Side-chain changes in a minibinder against an Aureimonas DUF982 protein

The target, a DUF982 domain-containing protein from an unclassified Aureimonas (possibly one domain of it): MPLHQFEEPLVIYTSLGFTREIGTVLQAIDVLLNWPSRRHVADYYAALDACGSALRGEASVAGAREAFRLFAEHTGILALEHFRTGAALAEGRPGDRA

The starting minibinder, 94 residues long: MSEEEEFQQLLTQFDNVASNLIDDLKDDVKEAKENAEKGNFSEIEFLLEMAIKVIEKFIELVKEYAPDNEEALKKLQEKYEQAQALLEEIKKQQ

The predicted pose of the binder on its target:
Amino acid sequence: MPLHQFEEPLVIYTSLGFTREIGTVLQAIDVLLNWPSRRHVADYYAALDACGSALRGEASVAGAREAFRLFAEHTGILALEHFRTGAALAEGRPGDRA
Amino acid sequence: MSEEEEFQQLLTQFDNVASNLIDDLKDDVKEAKENAEKGNFSEIEFLLEMAIKVIEKFIELVKEYAPDNEEALKKLQEKYEQAQALLEEIKKQQ
Repeated sequence: MPLHQFEEPLVIYTSLGFTREIGTVLQAIDVLLNWPSRRHVADYYAALDACGSALRGEASVAGAREAFRLFAEHTGILALEHFRTGAALAEGRPGDRA
Repeated sequence: MSEEEEFQQLLTQFDNVASNLIDDLKDDVKEAKENAEKGNFSEIEFLLEMAIKVIEKFIELVKEYAPDNEEALKKLQEKYEQAQALLEEIKKQQ
């Protein structure tokens, strides 16, 4: 059982339009640590702080997920939350019929 | 792979991020001094306080998940001291 798992994963765009599913606090930290610029960003610092605090048990995993989601949304890498990863999401709209 | 093993793979990145945060903010302080813009110091102070909080979290995480890596901890502690010194310098400018 993975520690610090998100209740629902987030999907972000990576280079060249591929996607990555982010389902844990450590995966979110990995994205943040490889982010090329900190200038944008109270959201960047807030996401790192929330994720680090969640790893220490000082804050909730749900709060870390929301802070990372806001970072991803504001930097333009957040895929739609209903987006599935991989080829099944290439069309982008499975939830339209629900 | 365990969470501890995943964390160990990130240790070099913690140091890189801390170094970049401090280097960027040192450049911002230098530019603000040359331009005499008091508003720039307030923004730099805010960003530096956030960077210090990030470095503090990195230090606490290394102590918990990689306590045997004394060199990683030492490097982060040096970055923390550098950031605190820069913050004190900025406060004197205001």

The site spans two target helices, the loop between them and the N-terminus. Binder helix 1 runs past the target's Leu26, Asp30, Leu33 and Asn34, while binder helix 2 lies along the target's stretch from Tyr45 to Arg56. Plausible as they may look, all the structures and binding effects here are computed, and none has been measured. Each step is compared with the baseline, meaning the best design up to that point.

1. D28S is predicted to weaken binding greatly. Asp28, on binder helix 1, has no steady contact with the target in the starting model, yet the serine variant cannot be placed with confidence. The contacts don't explain this, though the lost negative charge might matter near the target's Arg38 and Arg39.

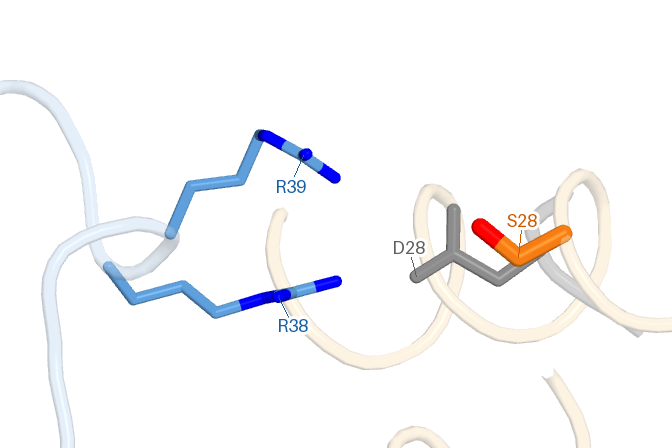
D28S laid onto the earlier pose, with the old side chain in gray, the new one in orange and target residues Arg38 and Arg39 in blue. Each close-up shows one of several predicted models, with close polar atoms joined by dashes; the text counts only contacts that most of the models share.

2. With Q13K+K53R, the design is predicted to bind more tightly. Gln13, on binder helix 1, touches the target's Leu33 and hydrogen-bonds to its Asn34. Lysine stays against both and adds a salt bridge to target Asp30. On helix 2, Lys53 has no steady partner, whereas arginine just grazes target Asp49. Binder Leu10 also picks up target Ile29. Positive charge plausibly suits these acidic spots, but neither change can be credited separately. Both enter the baseline.

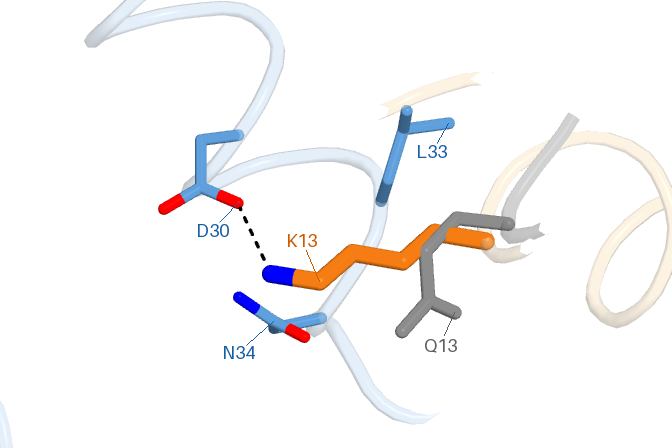
Q13K with target residues Asp30, Leu33 and Asn34.

3. A51L is predicted to strengthen binding by a large margin. Ala51, on binder helix 2, already touches the target's Tyr45, and leucine offers that ring more nonpolar surface. Nearby, binder Leu47 gains target Ala42 and Tyr45, and binder Leu21 gains target Tyr44. A better-filled hydrophobic patch seems to outweigh the losses, which include binder Glu60's salt bridge to target Arg56 and binder Tyr65's hydrogen bond to the backbone of target Leu55. Leu51 is carried forward.

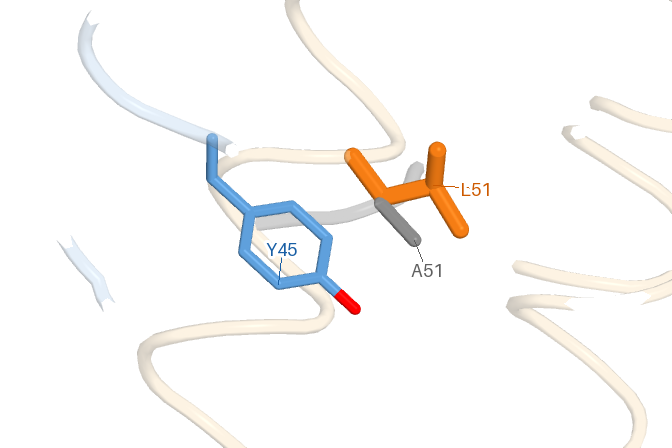
A51L with target residue Tyr45.

4. The L21R variant is predicted to bind much more weakly. Leu21, on binder helix 1, nestles against the target's His40, Tyr44 and Tyr45. Arginine instead hydrogen-bonds to the backbone of target Trp35, and the binder shifts, pulling its Val17 off target Leu33. A charged tip is probably a poor substitute for leucine among aromatic rings. The baseline keeps Leu21.

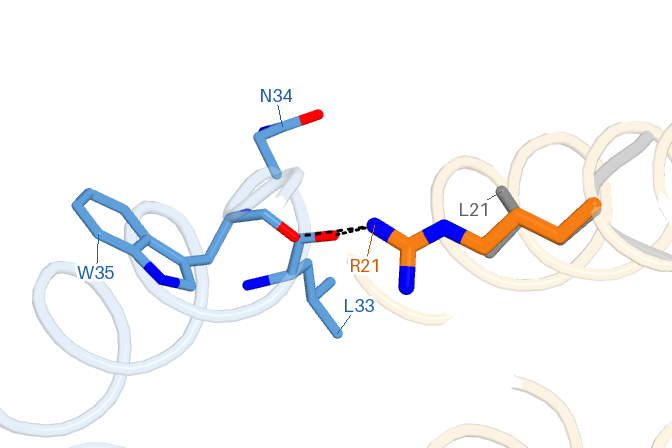
L21R with target residues Leu33, Asn34 and Trp35, the old binder laid onto the new pose.

5. For F14I, the prediction is much weaker binding. Phenylalanine and isoleucine both reach the target's Leu33 from binder helix 1, but the variant sits differently: binder Phe7, Val17 and Leu21 lose target Leu26, Leu33 and Tyr44, respectively. Being hydrophobic is apparently not enough here, and the ring's size and shape may help set the binder's position. Phe14 stays.

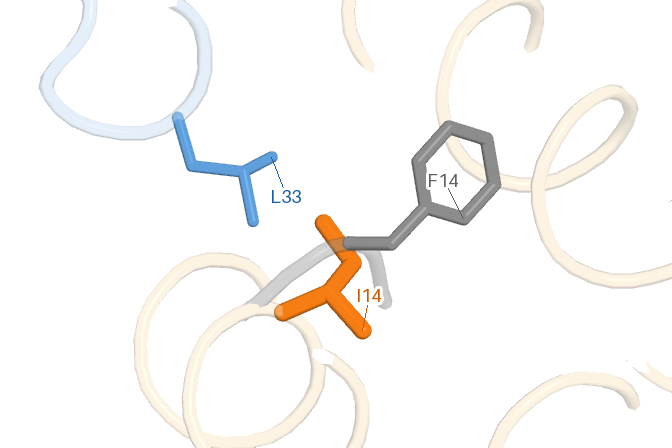
F14I with target residue Leu33.

6. L21R+E37Q is predicted to weaken binding sharply. Binder Arg21 again trades the aromatic patch for the backbone of target Trp35, and the binder moves. Position 37, in a binder loop, has no steady target contact as either glutamate or glutamine. L21R alone is enough for a large loss in step 4, so it is the likely cause. Neither change is kept.

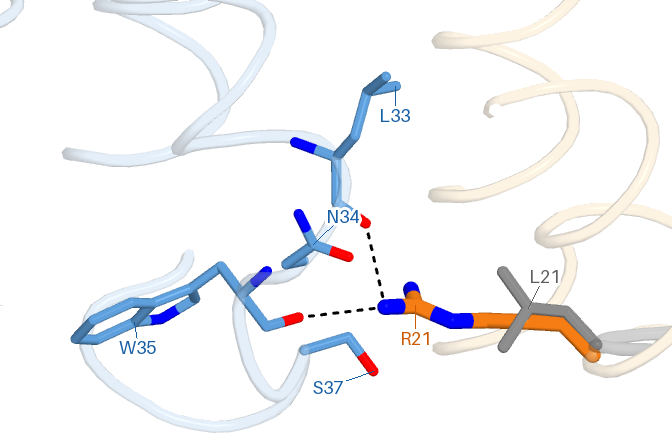
L21R with target residues Leu33, Asn34, Trp35 and Ser37, the old binder laid onto the new pose.

7. After L25V, the binder is predicted to bind far more weakly. Leu25, on binder helix 1, only brushes the target's Tyr45, and the shorter valine has no steady contact. Binder Leu21 also loses target Tyr44, and binder Lys57 loses a hydrogen bond to the backbone of target Asp49. Leucine may be supporting its neighbors, and valine is also less comfortable in a helix. The baseline is unchanged.

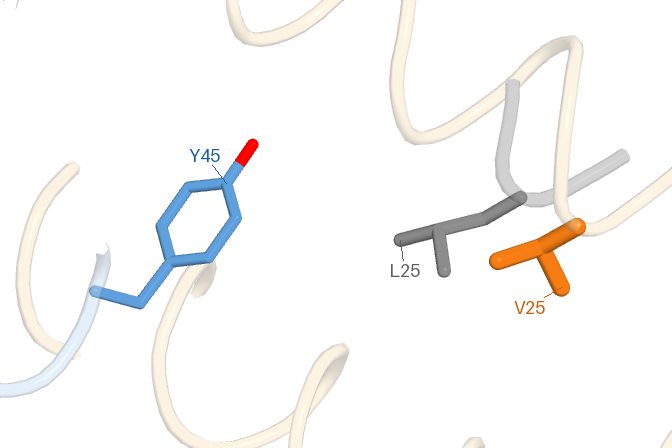
L25V with target residue Tyr45.

8. F7H is predicted to weaken binding severely. Phe7, near the start of binder helix 1, rests on the target's Leu26. With histidine, the model finds no reliable arrangement for the complex. A smaller, more polar ring is presumably a worse cover for leucine, and Phe7 is retained.

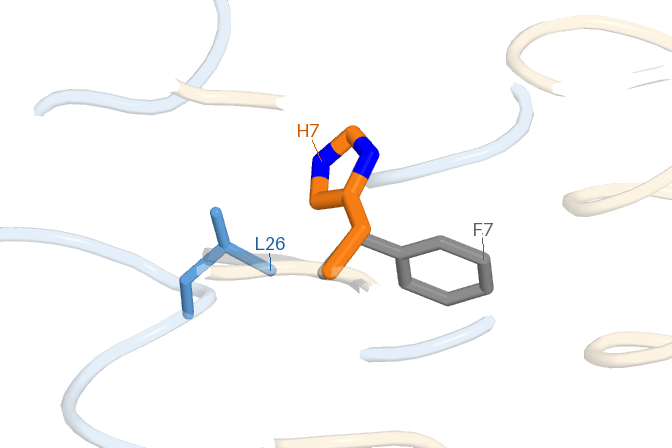
F7H with target residue Leu26.

9. With D24T, the design is predicted to bind much more weakly. Asp24, on binder helix 1, hydrogen-bonds to His40 in the target's loop, while threonine finds no steady partner. The binder slides, gaining contacts with target Arg38 and Val41 but taking its Val17 off target Leu33 and its Leu21 off target Tyr44. The aspartate may help hold the original alignment, and it stays.

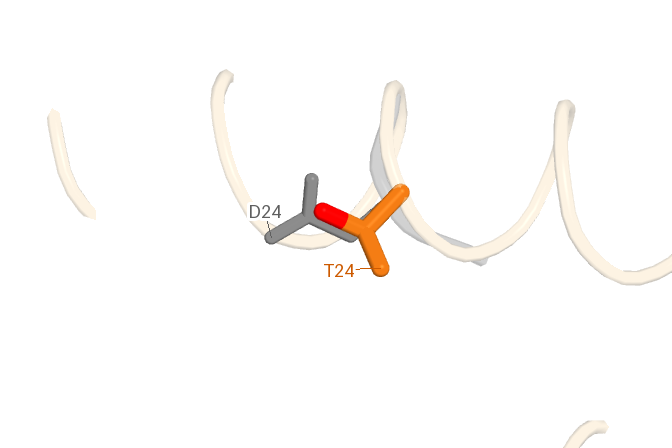
D24T, the old binder laid onto the new pose, with no target residue close enough to be drawn.

10. Much weaker binding is predicted for E6N. Glu6, on binder helix 1, leans against the target's Leu26, and the asparagine variant has no dependable placement. Asparagine is shorter and a poorer helix former, so it could both lose that contact and loosen the end of the helix. The change is dropped.

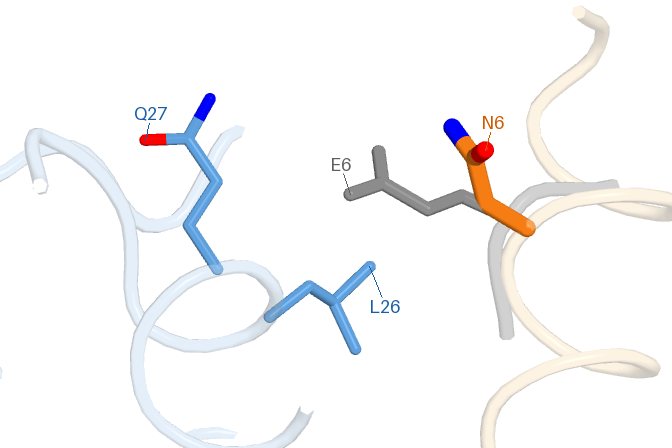
E6N laid onto the earlier pose, with target residues Leu26 and Gln27.

11. K57I is predicted to strengthen binding. Lys57, on binder helix 2, forms a salt bridge with the target's Asp49, hydrogen-bonds to that residue's backbone and to target Ser53, and lies against target Gly52 and Arg56. Isoleucine gives up the polar bonds and simply sits on Asp49 and Gly52. Meanwhile binder Met50, Arg53 and Leu61 gain target Ala42, Asp49 and Gly52, respectively. A nonpolar side chain may fit better over the flat surface left by glycine, and it takes a positive charge away from target Arg56. Ile57 joins the baseline.

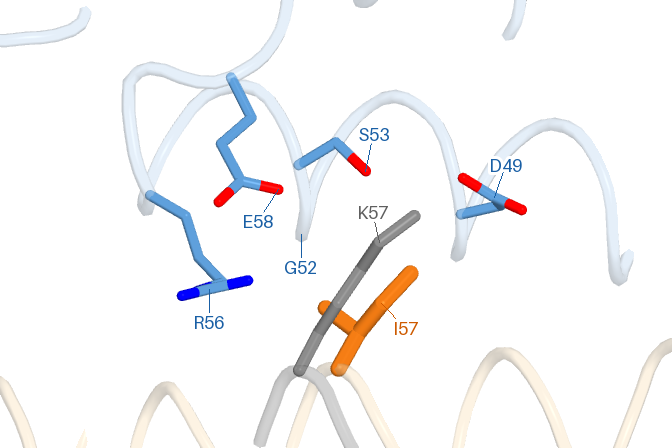
K57I with target residues Asp49, Gly52, Ser53, Arg56 and Glu58.

12. The E60D variant is predicted to bind far more weakly. Glu60, on binder helix 2, lies against the target's Arg56, and aspartate keeps that contact while adding a salt bridge. Farther along the helix, however, binder Met50 loses target Ala42 and Ala46, and binder Val54 loses target Asp49. Perhaps the shorter side chain makes its ion pair at the expense of the helix's overall fit. Glu60 remains.

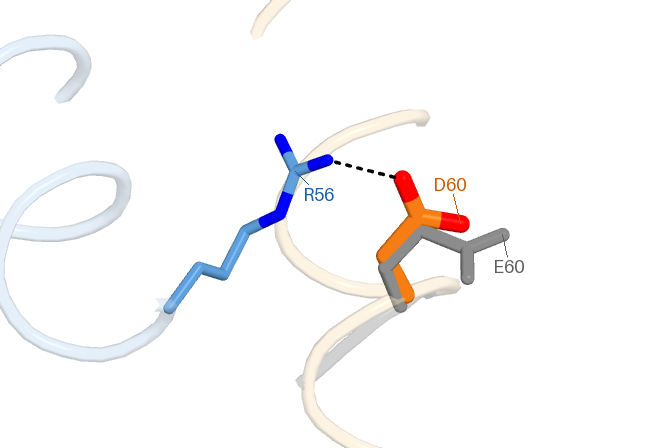
E60D with target residue Arg56.

13. F7L+L21K is predicted to weaken binding greatly. On binder helix 1, Leu7 fails to keep phenylalanine's contact with target Leu26, and Lys21 leaves target Tyr45 and only skims target Leu33. The binder shifts, and its Lys13 and Val17 both come off Leu33. The loss cannot be divided between the changes, though it agrees with the earlier results for histidine at 7 and arginine at 21. Both are discarded.

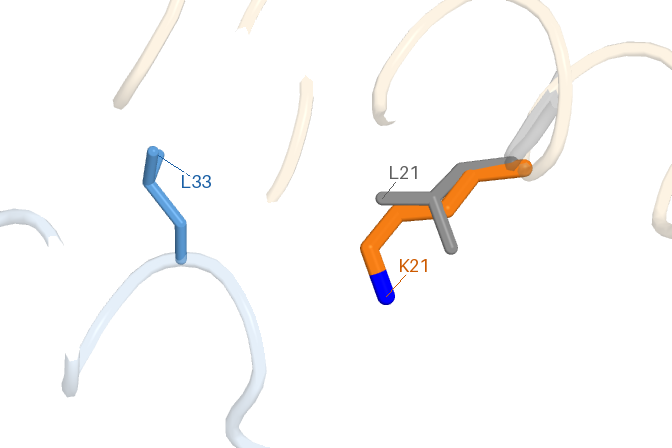
L21K with target residue Leu33, the old binder laid onto the new pose.

14. L21R, now on the baseline containing Ile57, is predicted to bind much more weakly. Binder Leu21's contact with target Tyr45 gives way to arginine's hydrogen bond with the backbone of target Trp35. In the displaced complex, binder Lys13 and Val17 lose target Leu33, and binder Leu47 loses Tyr45. The change on helix 2 evidently does not make a charge at 21 tolerable, so leucine stays.

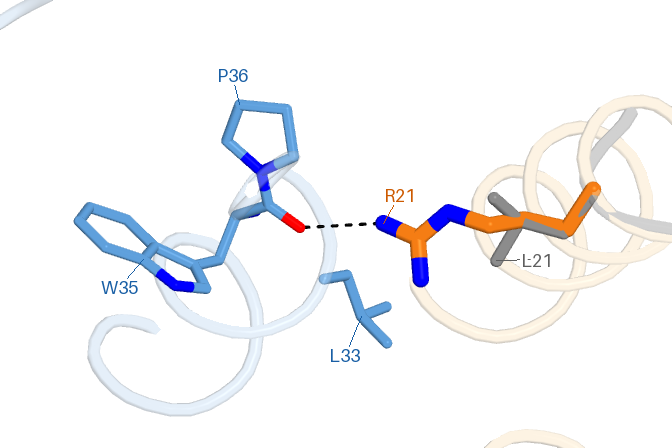
L21R with target residues Leu33, Trp35 and Pro36, the old binder laid onto the new pose.

15. For E64M, binding is predicted to weaken by a wide margin. Glu64, late in binder helix 2, forms a salt bridge with the target's Arg56. Methionine touches Arg56 and the neighboring Leu55 but cannot pair with a charge. The binder repositions, losing contacts with target Leu33 and Tyr45, which suggests that the ion pair helps anchor this end. The baseline keeps Glu64.

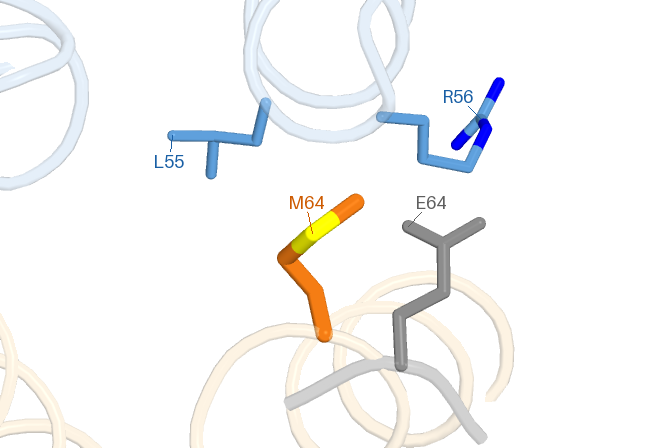
E64M with target residues Leu55 and Arg56.

16. With L47I+M50L, the binder is predicted to bind far more weakly. On binder helix 2, Leu47 touches the target's Tyr45, while Met50 spreads across target Ala42, Tyr45 and Ala46. In the shifted variant, Ile47 meets target Arg38 instead, and Leu50 meets target Val41 and Tyr45. Binder Val17 and Leu21 lose their hold on target Leu33 and Tyr45. Side-chain shape seems to matter in this patch, though either change could be responsible. Neither is adopted.

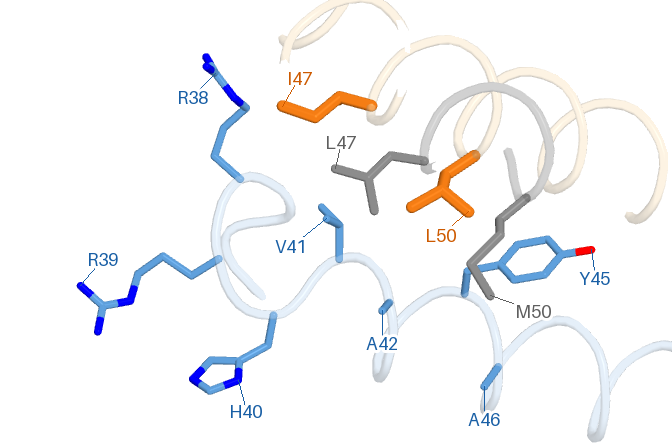
L47I+M50L with target residues including Arg38, Val41, Ala42, Tyr45 and Ala46.

17. D27E is predicted to leave binding about the same. Position 27, on binder helix 1, has no steady target contact with either residue, and the charge is preserved, so the extra methylene probably has little to affect. The baseline keeps Asp27.

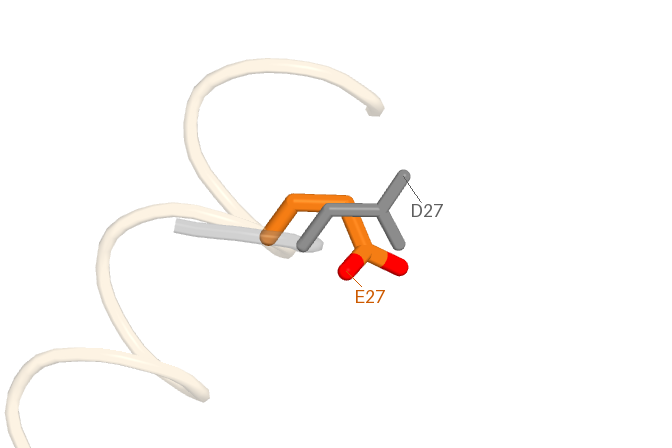
D27E, with no target residue close enough to be drawn.

18. L10R is predicted to weaken binding drastically. Leu10, on binder helix 1, fits against the target's Ile29, Asp30 and Leu33. The arginine variant cannot be confidently positioned. Although Asp30 offers an opposite charge, the flanking side chains are hydrophobic and probably accommodate a bulky charged group badly. Leu10 stays.

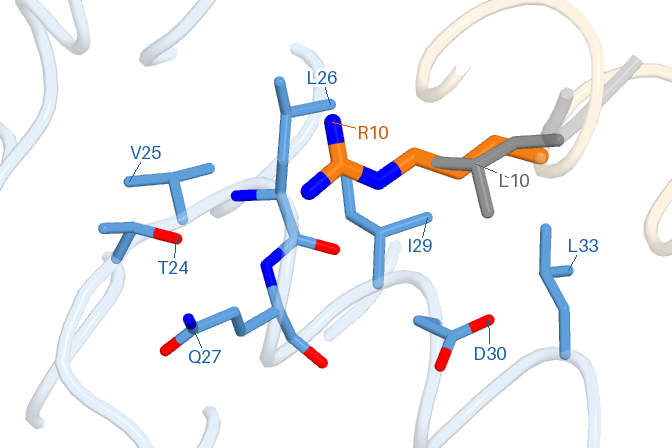
L10R laid onto the earlier pose, with target residues including Leu26, Ile29, Asp30 and Leu33.

19. The K13P variant is predicted to bind much more weakly. Proline keeps the contact with target Leu33 but loses lysine's salt bridge to target Asp30 and its hydrogen bond to target Asn34. Lacking a backbone NH, it also probably distorts binder helix 1. Contacts slip on helix 2 as well, including binder Leu47 with target Tyr45. The change is not kept.

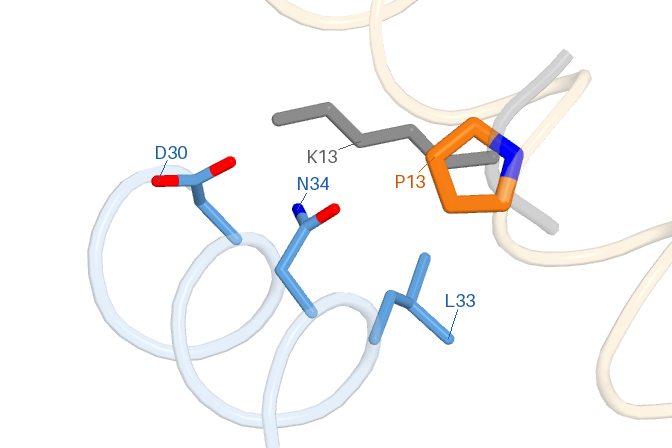
K13P with target residues Asp30, Leu33 and Asn34.

The best design overall is the baseline from step 11, which carries Q13K+A51L+K53R+K57I. It is predicted to bind much more tightly than the starting design, and its interface is modelled with confidence.

Its sequence: MSEEEEFQQLLTKFDNVASNLIDDLKDDVKEAKENAEKGNFSEIEFLLEMLIRVIEIFIELVKEYAPDNEEALKKLQEKYEQAQALLEEIKKQQ

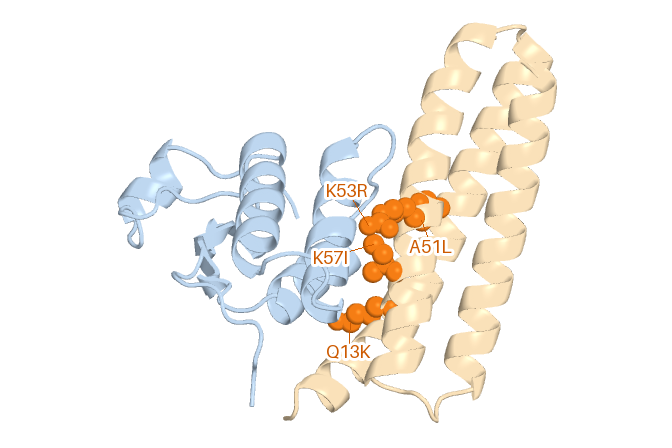
The whole final complex, with the target in pale blue, the binder in pale orange and the side chains that differ from the start as orange spheres.

So what does this target want from a binder? The predictions favor well-fitted hydrophobic coverage of its Leu26, Leu33 and Tyr45. On binder helix 1, that means phenylalanine at 7 for Leu26, with Leu10, Phe14 and Val17 around Leu33. The target's Tyr45 is best served by binder leucines at 21 and 51, alongside Leu47 and Met50 and with Leu25 nearby. Farther along binder helix 2, isoleucine is favored over lysine at 57, where it covers target Gly52 together with binder Leu61.

Around those patches, the predictions favor complementary charges: binder Lys13 and Arg53, tested as a pair, for target Asp30 and Asp49, and binder Glu64 for target Arg56. They also favor keeping the binder's Glu6, Asp24, Glu60 and Asp28, the last of which forms a salt bridge with target Arg39 in the final model.

The things to avoid, going by these predictions, are positive charges at binder positions 10 and 21, proline at 13, and smaller side chains at 7, 14 and 25, even hydrophobic ones. An extra polar bond is not a reason in itself to prefer a side chain: Asp60 and Arg21 each make one, and both are predicted to weaken binding as contacts with the target's hydrophobic surface slip away.